# Fitting a minibinder to a nucleotidyltransferase surface

How does a small protein cover oily side chains that lie among charged ones? It has to shield the nonpolar groups from water while leaving each charge a partner or access to solvent. That is the problem at this site on a nucleotidyltransferase family protein from Xanthomonadales. Nothing here comes from an assay: structures and effects on binding are all computed.

Target sequence: MANYESILSALQRAGVRYVVAGGFAVNLHGFLRFTKNLDVLIDLAPANAALAMAVLDACGLKPRAPVPLCDFADADKRSEWAEQRNMLVFQLWHPSDPFCTVDIFIRNPIDFERLWTRAVIAPFGNVECRIAGVEDLIAMKTLAGRPQDLRDIEQLRRIESLQGSAPNDV

Starting binder, 71 residues: MKISEEELERNLESAKEEIPEAIKEYVKELREELGGIDDEEFKKYDYEGYEKEKAFFMSLYKIILKRLRKQ

Computed backbone of the complex, before any changes:
């Protein structure tokens, strides 16, 4: 709790454009299940990516891969990682707390502006964080297609149906 | 948020049954990925990691419960 709350607070205070996804977002939408890392999408524009890495560095996070943090802000480096290493996320961890891990998507599977404008504000401790909306979470998990993603989709569709609306009548 | 408190409680009980196994598997993965952690250091992470992950999970439950009760 405290480490992830502090990290999200730092990103938000610095003005980093981010959206939380993955198991954290699933939990915060109301399907409680074990989750082990913080999955984040960011605006990959150079200034925002560089700011995000500076904030995460100040939080004491280190990349799991043997590369400098600043390389994340380089779109050509991210493309090399995706194509040559089959990397989906840039993984960071805290050397003093190996259970504190943050995964940053190196390519956004959904247009970031769409994700940003459809994001939901949810409390996480003292932070009002942005989490991906249910529809966008389903879309991202459909692309991933892992067993846990399929279970999450089932529950997210249930949550979506409970949010059902009265028809917009005349 | 439209789920009921009763639903959340059932979900919590189901998840609690899965957590000990899931944490054990995660700790094994971390040991392999971190490499070079000796057995004594790993035992420290195993015990402290379990309690920390359980506490974190319970904090997520409390956050969701508080949100349900405010709406």
């Amino acid at each position: 709790m405290a480490n992830y709350e502090s990290i999200l607070s730092a990103l938000q205070r610095a003005g980093v454009r981010y959206v939380v996804a993955g198991g954290f977002a699933v939990n915060l939408h109301g399907f409680l299940r074990f989750t082990k890392n913080l999955d984040v999408l960011i605006d990959l524009a150079p200034a925002n990516a560089a700011l995000a890495m500076a904030v995460l560095d100040a939080c004491g996070l280190k990349p799991r891969a043997p590369v400098p943090l600043c390389d994340f802000a380089d779109a050509d480096k991210r493309s090399e990682w995706a194509e040559q290493r089959n990397m989906l996320v840039f993984q960071l961890w805290h050397p003093s707390d190996p259970f504190c891990t943050v995964d940053i998507f190196i390519r956004n599977p959904i247009d970031f502006e769409r994700l940003w404008t459809r994001a939901v504000i949810a409390p996480f401790g003292n932070v009002e964080c942005r989490i991906a909306g249910v529809e966008d979470l389903i879309a991202m998990k459909t692309l991933a297609g892992r067993p846990q993603d399929l279970r999450d989709i089932e529950q997210l569709r249930r949550i979506e149906s409970l949010q059902g609306s009265a028809p917009n009548d005349v | 948020m439209k789920i009921s408190e009763e639903e959340l409680e059932r979900n919590l009980e189901s998840a609690k049954e899965e957590i000990p196994e899931a944490i054990k598997e995660y700790v094994k993965e971390l040991r392999e990925e971190l490499g070079g952690i000796d057995d004594e250091e790993f035992k420290k992470y195993d015990y402290e990691g379990y309690e920390k992950e359980k506490a974190f999970f319970m904090s997520l439950y409390k956050i969701i419960l508080k949100r349900l009760r405010k709406q």

The binder lays two helices across the site. The first runs along the target's loop residues Leu32, Phe34, Pro98 and Phe99, while the second also reaches target Met1, Phe24 and Phe124. Target Lys36, Arg64, Asp97 and Arg158 form salt bridges with it. Each trial makes one substitution in the incumbent, the best binder so far.

## Trial 1

Binder Glu53, in the second helix, rests against target Phe99. Does Glu53 to Asp strengthen or weaken the complex?

Prediction: It weakens it. The variant cannot be placed on the target with confidence. Aspartate keeps the charge but is one methylene shorter, so it may offer the ring less nonpolar surface.

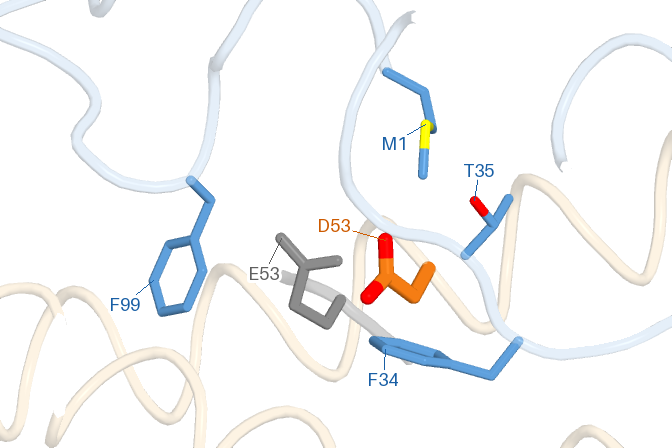
Glu53 to Asp near target Phe34 and Phe99, with the old side chain gray, the new one orange and target residues blue. Dashes in these pictures mark polar contacts in a single prediction; the text follows the consensus of the predictions, so the two can differ.

## Trial 2

Binder Tyr61, also in the second helix, touches target Leu32. Is Tyr61 to Phe an upgrade?

Prediction: No, a downgrade, with no reliable bound arrangement. Only the hydroxyl is removed, and it makes no apparent hydrogen bond to the target, so the contacts leave its role unexplained.

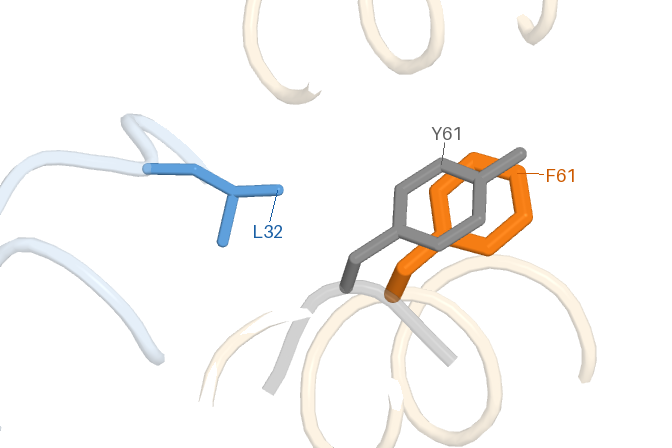
Tyr61 to Phe beside target Leu32.

## Trial 3

Binder Tyr45, in the second helix, lies against target Pro98 and Phe99. Is binding better after Tyr45 to Leu, or not?

Prediction: Better, yes, and by a large margin. Leucine touches the same residues, so the contacts alone do not explain the gain. A compact, wholly nonpolar side chain may sit more comfortably against this loop than a phenol ring. The Leu45 design becomes the incumbent.

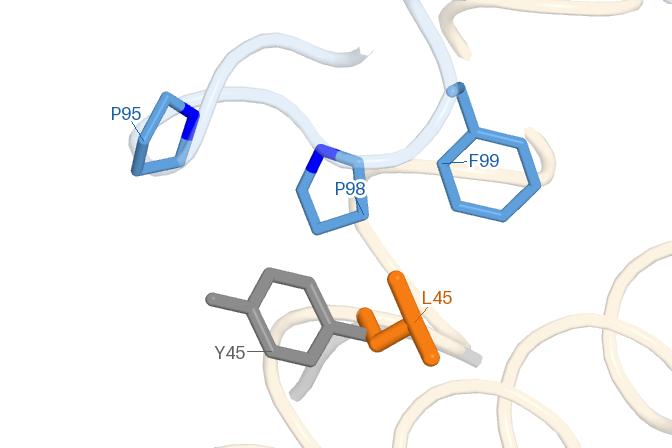
Tyr45 to Leu beside target Pro95, Pro98 and Phe99.

## Trial 4

Binder Ile63, late in the second helix, contacts target Met1 and Phe124. Does Ile63 to His strengthen or weaken the complex?

Prediction: It weakens it greatly. Histidine keeps Phe124, loses Met1 and hydrogen-bonds to the backbone of target Gly125. That bond probably cannot make up for replacing isoleucine's shape and nonpolar surface with a flat, polar ring.

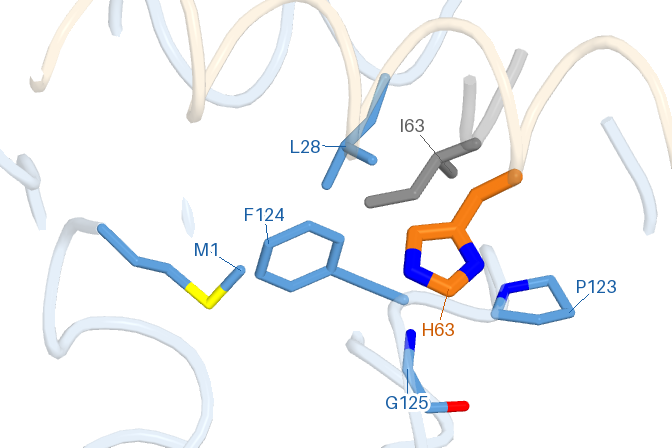
Ile63 to His among target Met1, Phe124 and Gly125.

## Trial 5

Binder Leu12, in the first helix, meets target Leu32. Is Leu12 to Phe an upgrade?

Prediction: No, a downgrade. The ring still touches Leu32, but binder Ile19 and Tyr26 lose target Phe34. The added bulk may shift the helix along this loop.

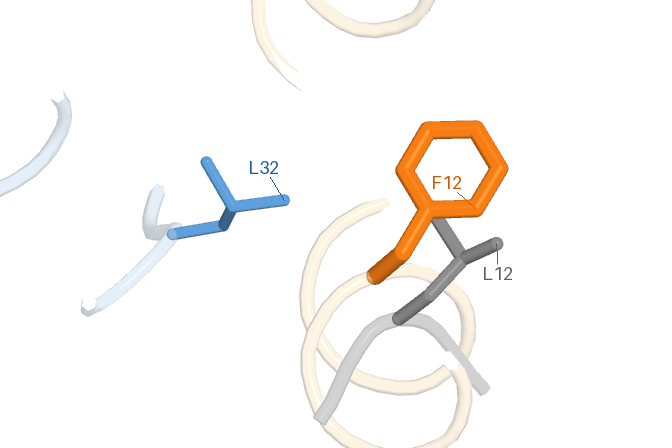
Leu12 to Phe beside target Leu32.

## Trial 6

The incumbent retains Leu12 against target Leu32. Is binding better after Leu12 to Asn, or not?

Prediction: Not. It's much worse, and no dependable complex emerges. Asparagine is roughly leucine's shape, but its amide favors water or hydrogen-bond partners, which likely makes it a poor neighbor for a hydrocarbon side chain.

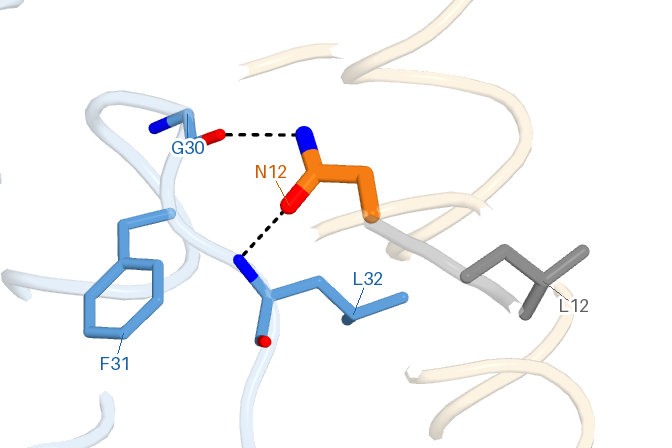
Leu12 to Asn near target Gly30, Phe31 and Leu32.

## Trial 7

Does Leu12 to Val, at the same contact with target Leu32, strengthen or weaken the complex?

Prediction: It weakens it greatly. Valine only grazes Leu32; it is shorter than leucine and less suited to a helix. Together, the variants here suggest that the position needs both nonpolar character and the right reach.

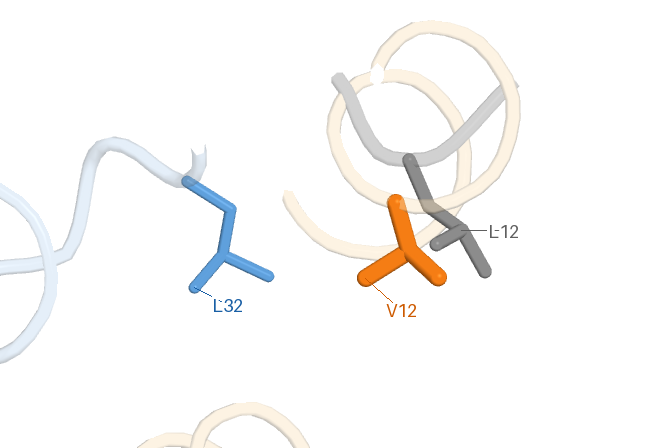
Leu12 to Val beside target Leu32.

## Trial 8

Binder Ile63 still lies against target Met1 and Phe124. Is Ile63 to Leu an upgrade?

Prediction: No, a downgrade. Leucine touches target Pro123 in place of both former partners. These side chains are isomers, so the point of branching appears to matter as well as oiliness.

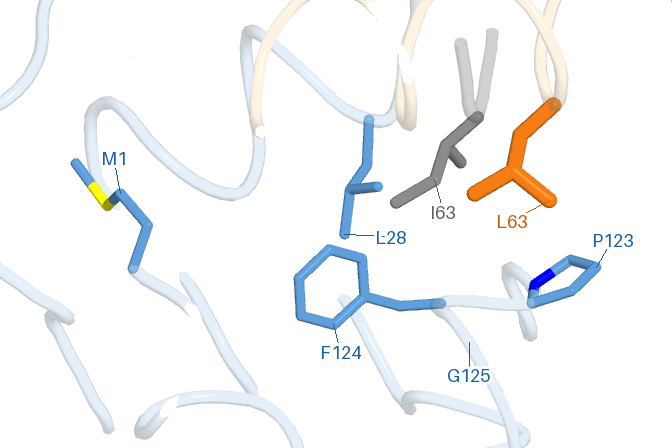
Ile63 to Leu among target Met1, Pro123 and Phe124.

## Trial 9

In the incumbent, Tyr26 of the first helix touches target Phe34, Lys36 and Phe99 and hydrogen-bonds to the Lys36 backbone. Is binding better after Tyr26 to Glu, or not?

Prediction: Not. It's worse. Glutamate forms a salt bridge with Lys36 and keeps Phe99, but gives up Phe34 and the backbone bond. The charge pair is probably worth less than a ring that spans this aromatic patch.

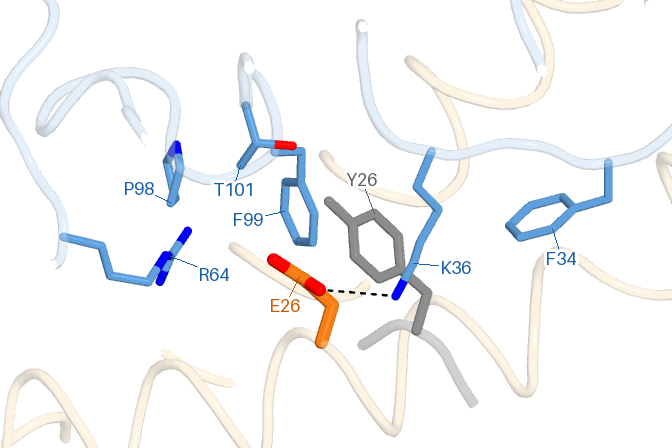
Tyr26 to Glu among target Phe34, Lys36 and Phe99.

## Trial 10

Binder Tyr61 remains against target Leu32. Does Tyr61 to Leu strengthen or weaken the complex?

Prediction: It weakens it greatly. The new leucine reaches Leu32, but binder Leu12 no longer does, and the binder's N-terminal contacts rearrange. Since phenylalanine also fares poorly, tyrosine's ring and hydroxyl may both help organize this region.

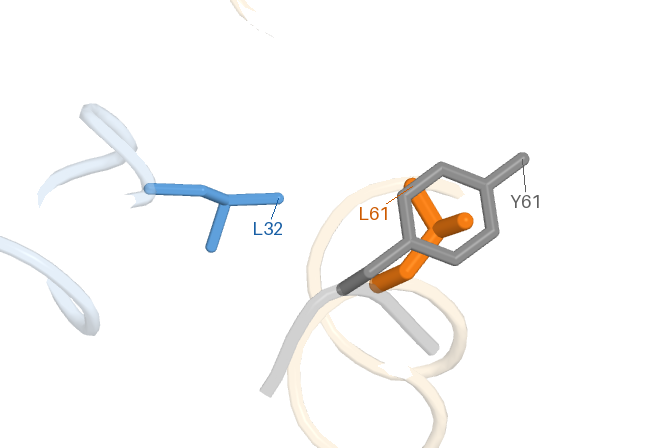
Tyr61 to Leu beside target Leu32.

## Trial 11

Binder Lys2, in the N-terminal loop, leans on Leu162 and Gln163 in a target helix. Is Lys2 to Phe an upgrade?

Prediction: No, a steep downgrade. Phenylalanine just brushes Leu162, and binder Asn11 loses its hydrogen bond to the backbone of target Leu32. Lysine may suit this spot because its flexible chain can lie along the target while its charge stays in water.

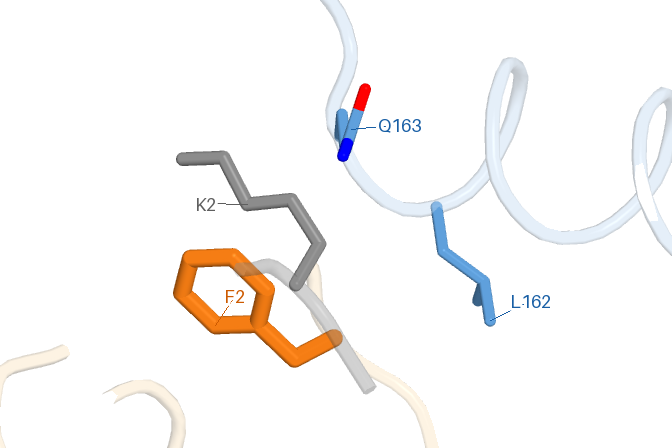
Lys2 to Phe near target Leu162 and Gln163.

## Trial 12

Binder Leu45, carried forward from Trial 3, touches target Pro98 and Phe99. Is binding better after Leu45 to Val, or not?

Prediction: Not. It's much worse. Valine keeps only Phe99. Compared with tyrosine and valine, leucine seems to offer the best intermediate size, and its stronger preference for helices may help too.

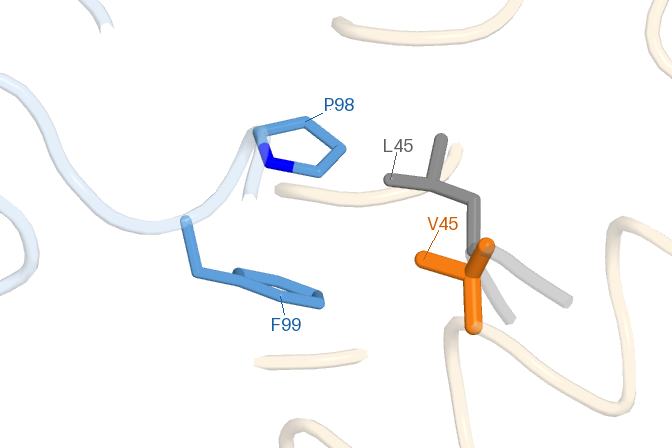
Leu45 to Val beside target Pro98 and Phe99.

## Trial 13

Binder Leu34, toward the end of the first helix, contacts target Trp93 and Pro98. Does Leu34 to Phe strengthen or weaken the complex?

Prediction: It weakens it greatly. The ring keeps Trp93 but loses Pro98, and distant binder Lys2 lets go of target Leu162 and Gln163. A poor fit here may reposition the whole binder.

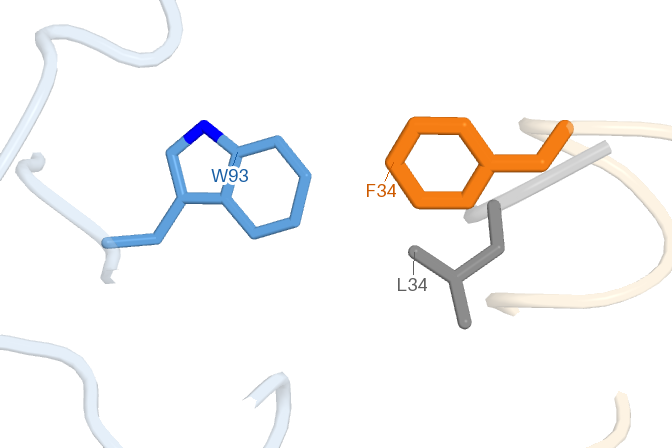
Leu34 to Phe beside target Trp93, with the old binder laid onto the new pose.

## Trial 14

Binder Ala22, midway along the first helix, sits against target Phe34. Is Ala22 to Leu an upgrade?

Prediction: No, a steep downgrade. Leucine touches that ring too, but binder Tyr26 loses it, and binder Asn11 loses its backbone bond to target Leu32. Alanine's small size probably lets the helix approach closely.

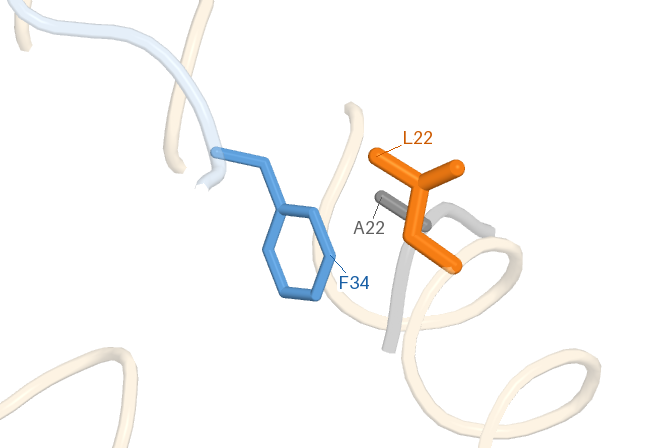
Ala22 to Leu beside target Phe34.

## Trial 15

In the incumbent, Ser59 of the second helix touches target Met1. Is binding better after Ser59 to Asn, or not?

Prediction: Not. It's much worse. Asparagine leaves Met1 and makes only glancing contact with target Phe124. The larger amide may be hard to accommodate beside these nonpolar residues.

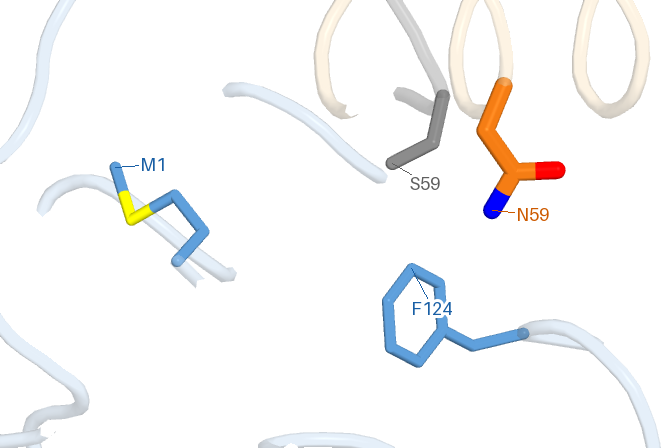
Ser59 to Asn near target Met1 and Phe124.

## Trial 16

Binder Lys52, in the second helix, forms a salt bridge with target Asp97. Does Lys52 to Thr strengthen or weaken the complex?

Prediction: It weakens it greatly, leaving the binder's placement uncertain. Threonine is short and neutral, so the lost charge pair is a likely cause.

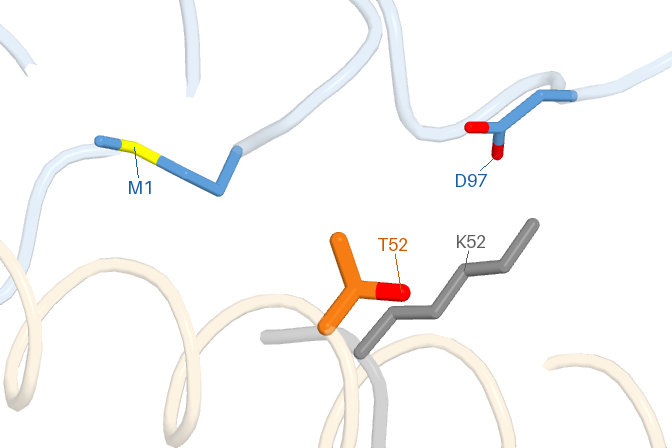
Lys52 to Thr near target Met1 and Asp97, with the variant laid onto the earlier design's pose.

## Trial 17

Binder Leu60, in the second helix, touches target Asn27 and Phe124. Is Leu60 to Phe an upgrade?

Prediction: Yes, an upgrade. Phenylalanine keeps both partners and adds target Phe24, Leu28 and Thr35, while binder Ile64 gains target Leu28. The ring appears to fill a largely nonpolar hollow that leucine only partly occupies. This design becomes the incumbent.

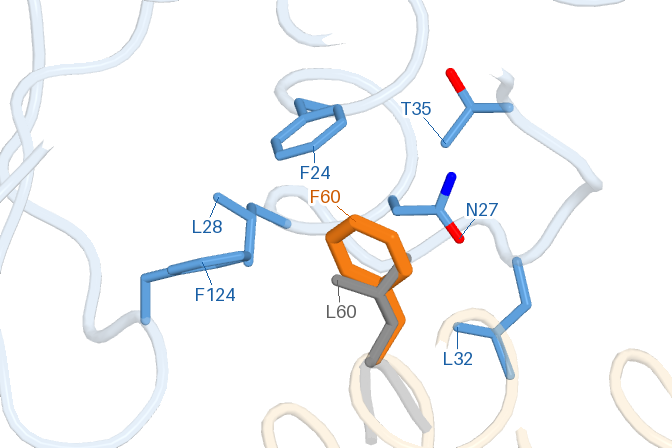
Leu60 to Phe among target Phe24, Asn27, Leu28, Thr35 and Phe124.

## What the target asks of a binder

The best design combines Tyr45 to Leu with Leu60 to Phe. It is predicted to bind far better than the starting design, with a confidently modelled interface.

Final sequence: MKISEEELERNLESAKEEIPEAIKEYVKELREELGGIDDEEFKKLDYEGYEKEKAFFMSFYKIILKRLRKQ

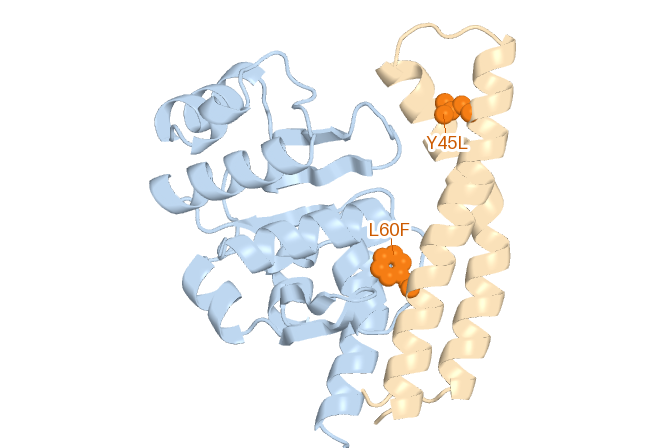
The final complex, with the target pale blue, the binder pale orange and the side chains that differ from the start as orange spheres.

The predictions favor nonpolar side chains sized to each spot. Binder position 60 takes phenylalanine in the hollow by target Phe24, Leu28 and Phe124, with isoleucine nearby at 63. The target's Pro98 and Phe99 loop favors leucine at binder positions 34 and 45, although Leu45 touches only Phe99 in the final model. Target Leu32 is best served by binder Leu12 and Tyr61, and target Phe34 by a small Ala22 beside an aromatic Tyr26.

Among the binder's polar residues, the predictions favor keeping Lys52 opposite target Asp97, the long chains of Lys2 and Glu53, and the small Ser59. Binder Glu7, Glu29 and Glu33 pair with target Arg158, Lys36 and Arg64, respectively, though no trial tests their importance.

The predictions argue against adding bulk at binder positions 12, 22 and 34, shortening the leucines at 12 and 45, and trading a well-fitted nonpolar contact for a new hydrogen bond or salt bridge. Of the substitutions that introduce a phenylalanine, only the one at 60 is favored, apparently because the target has room for it there.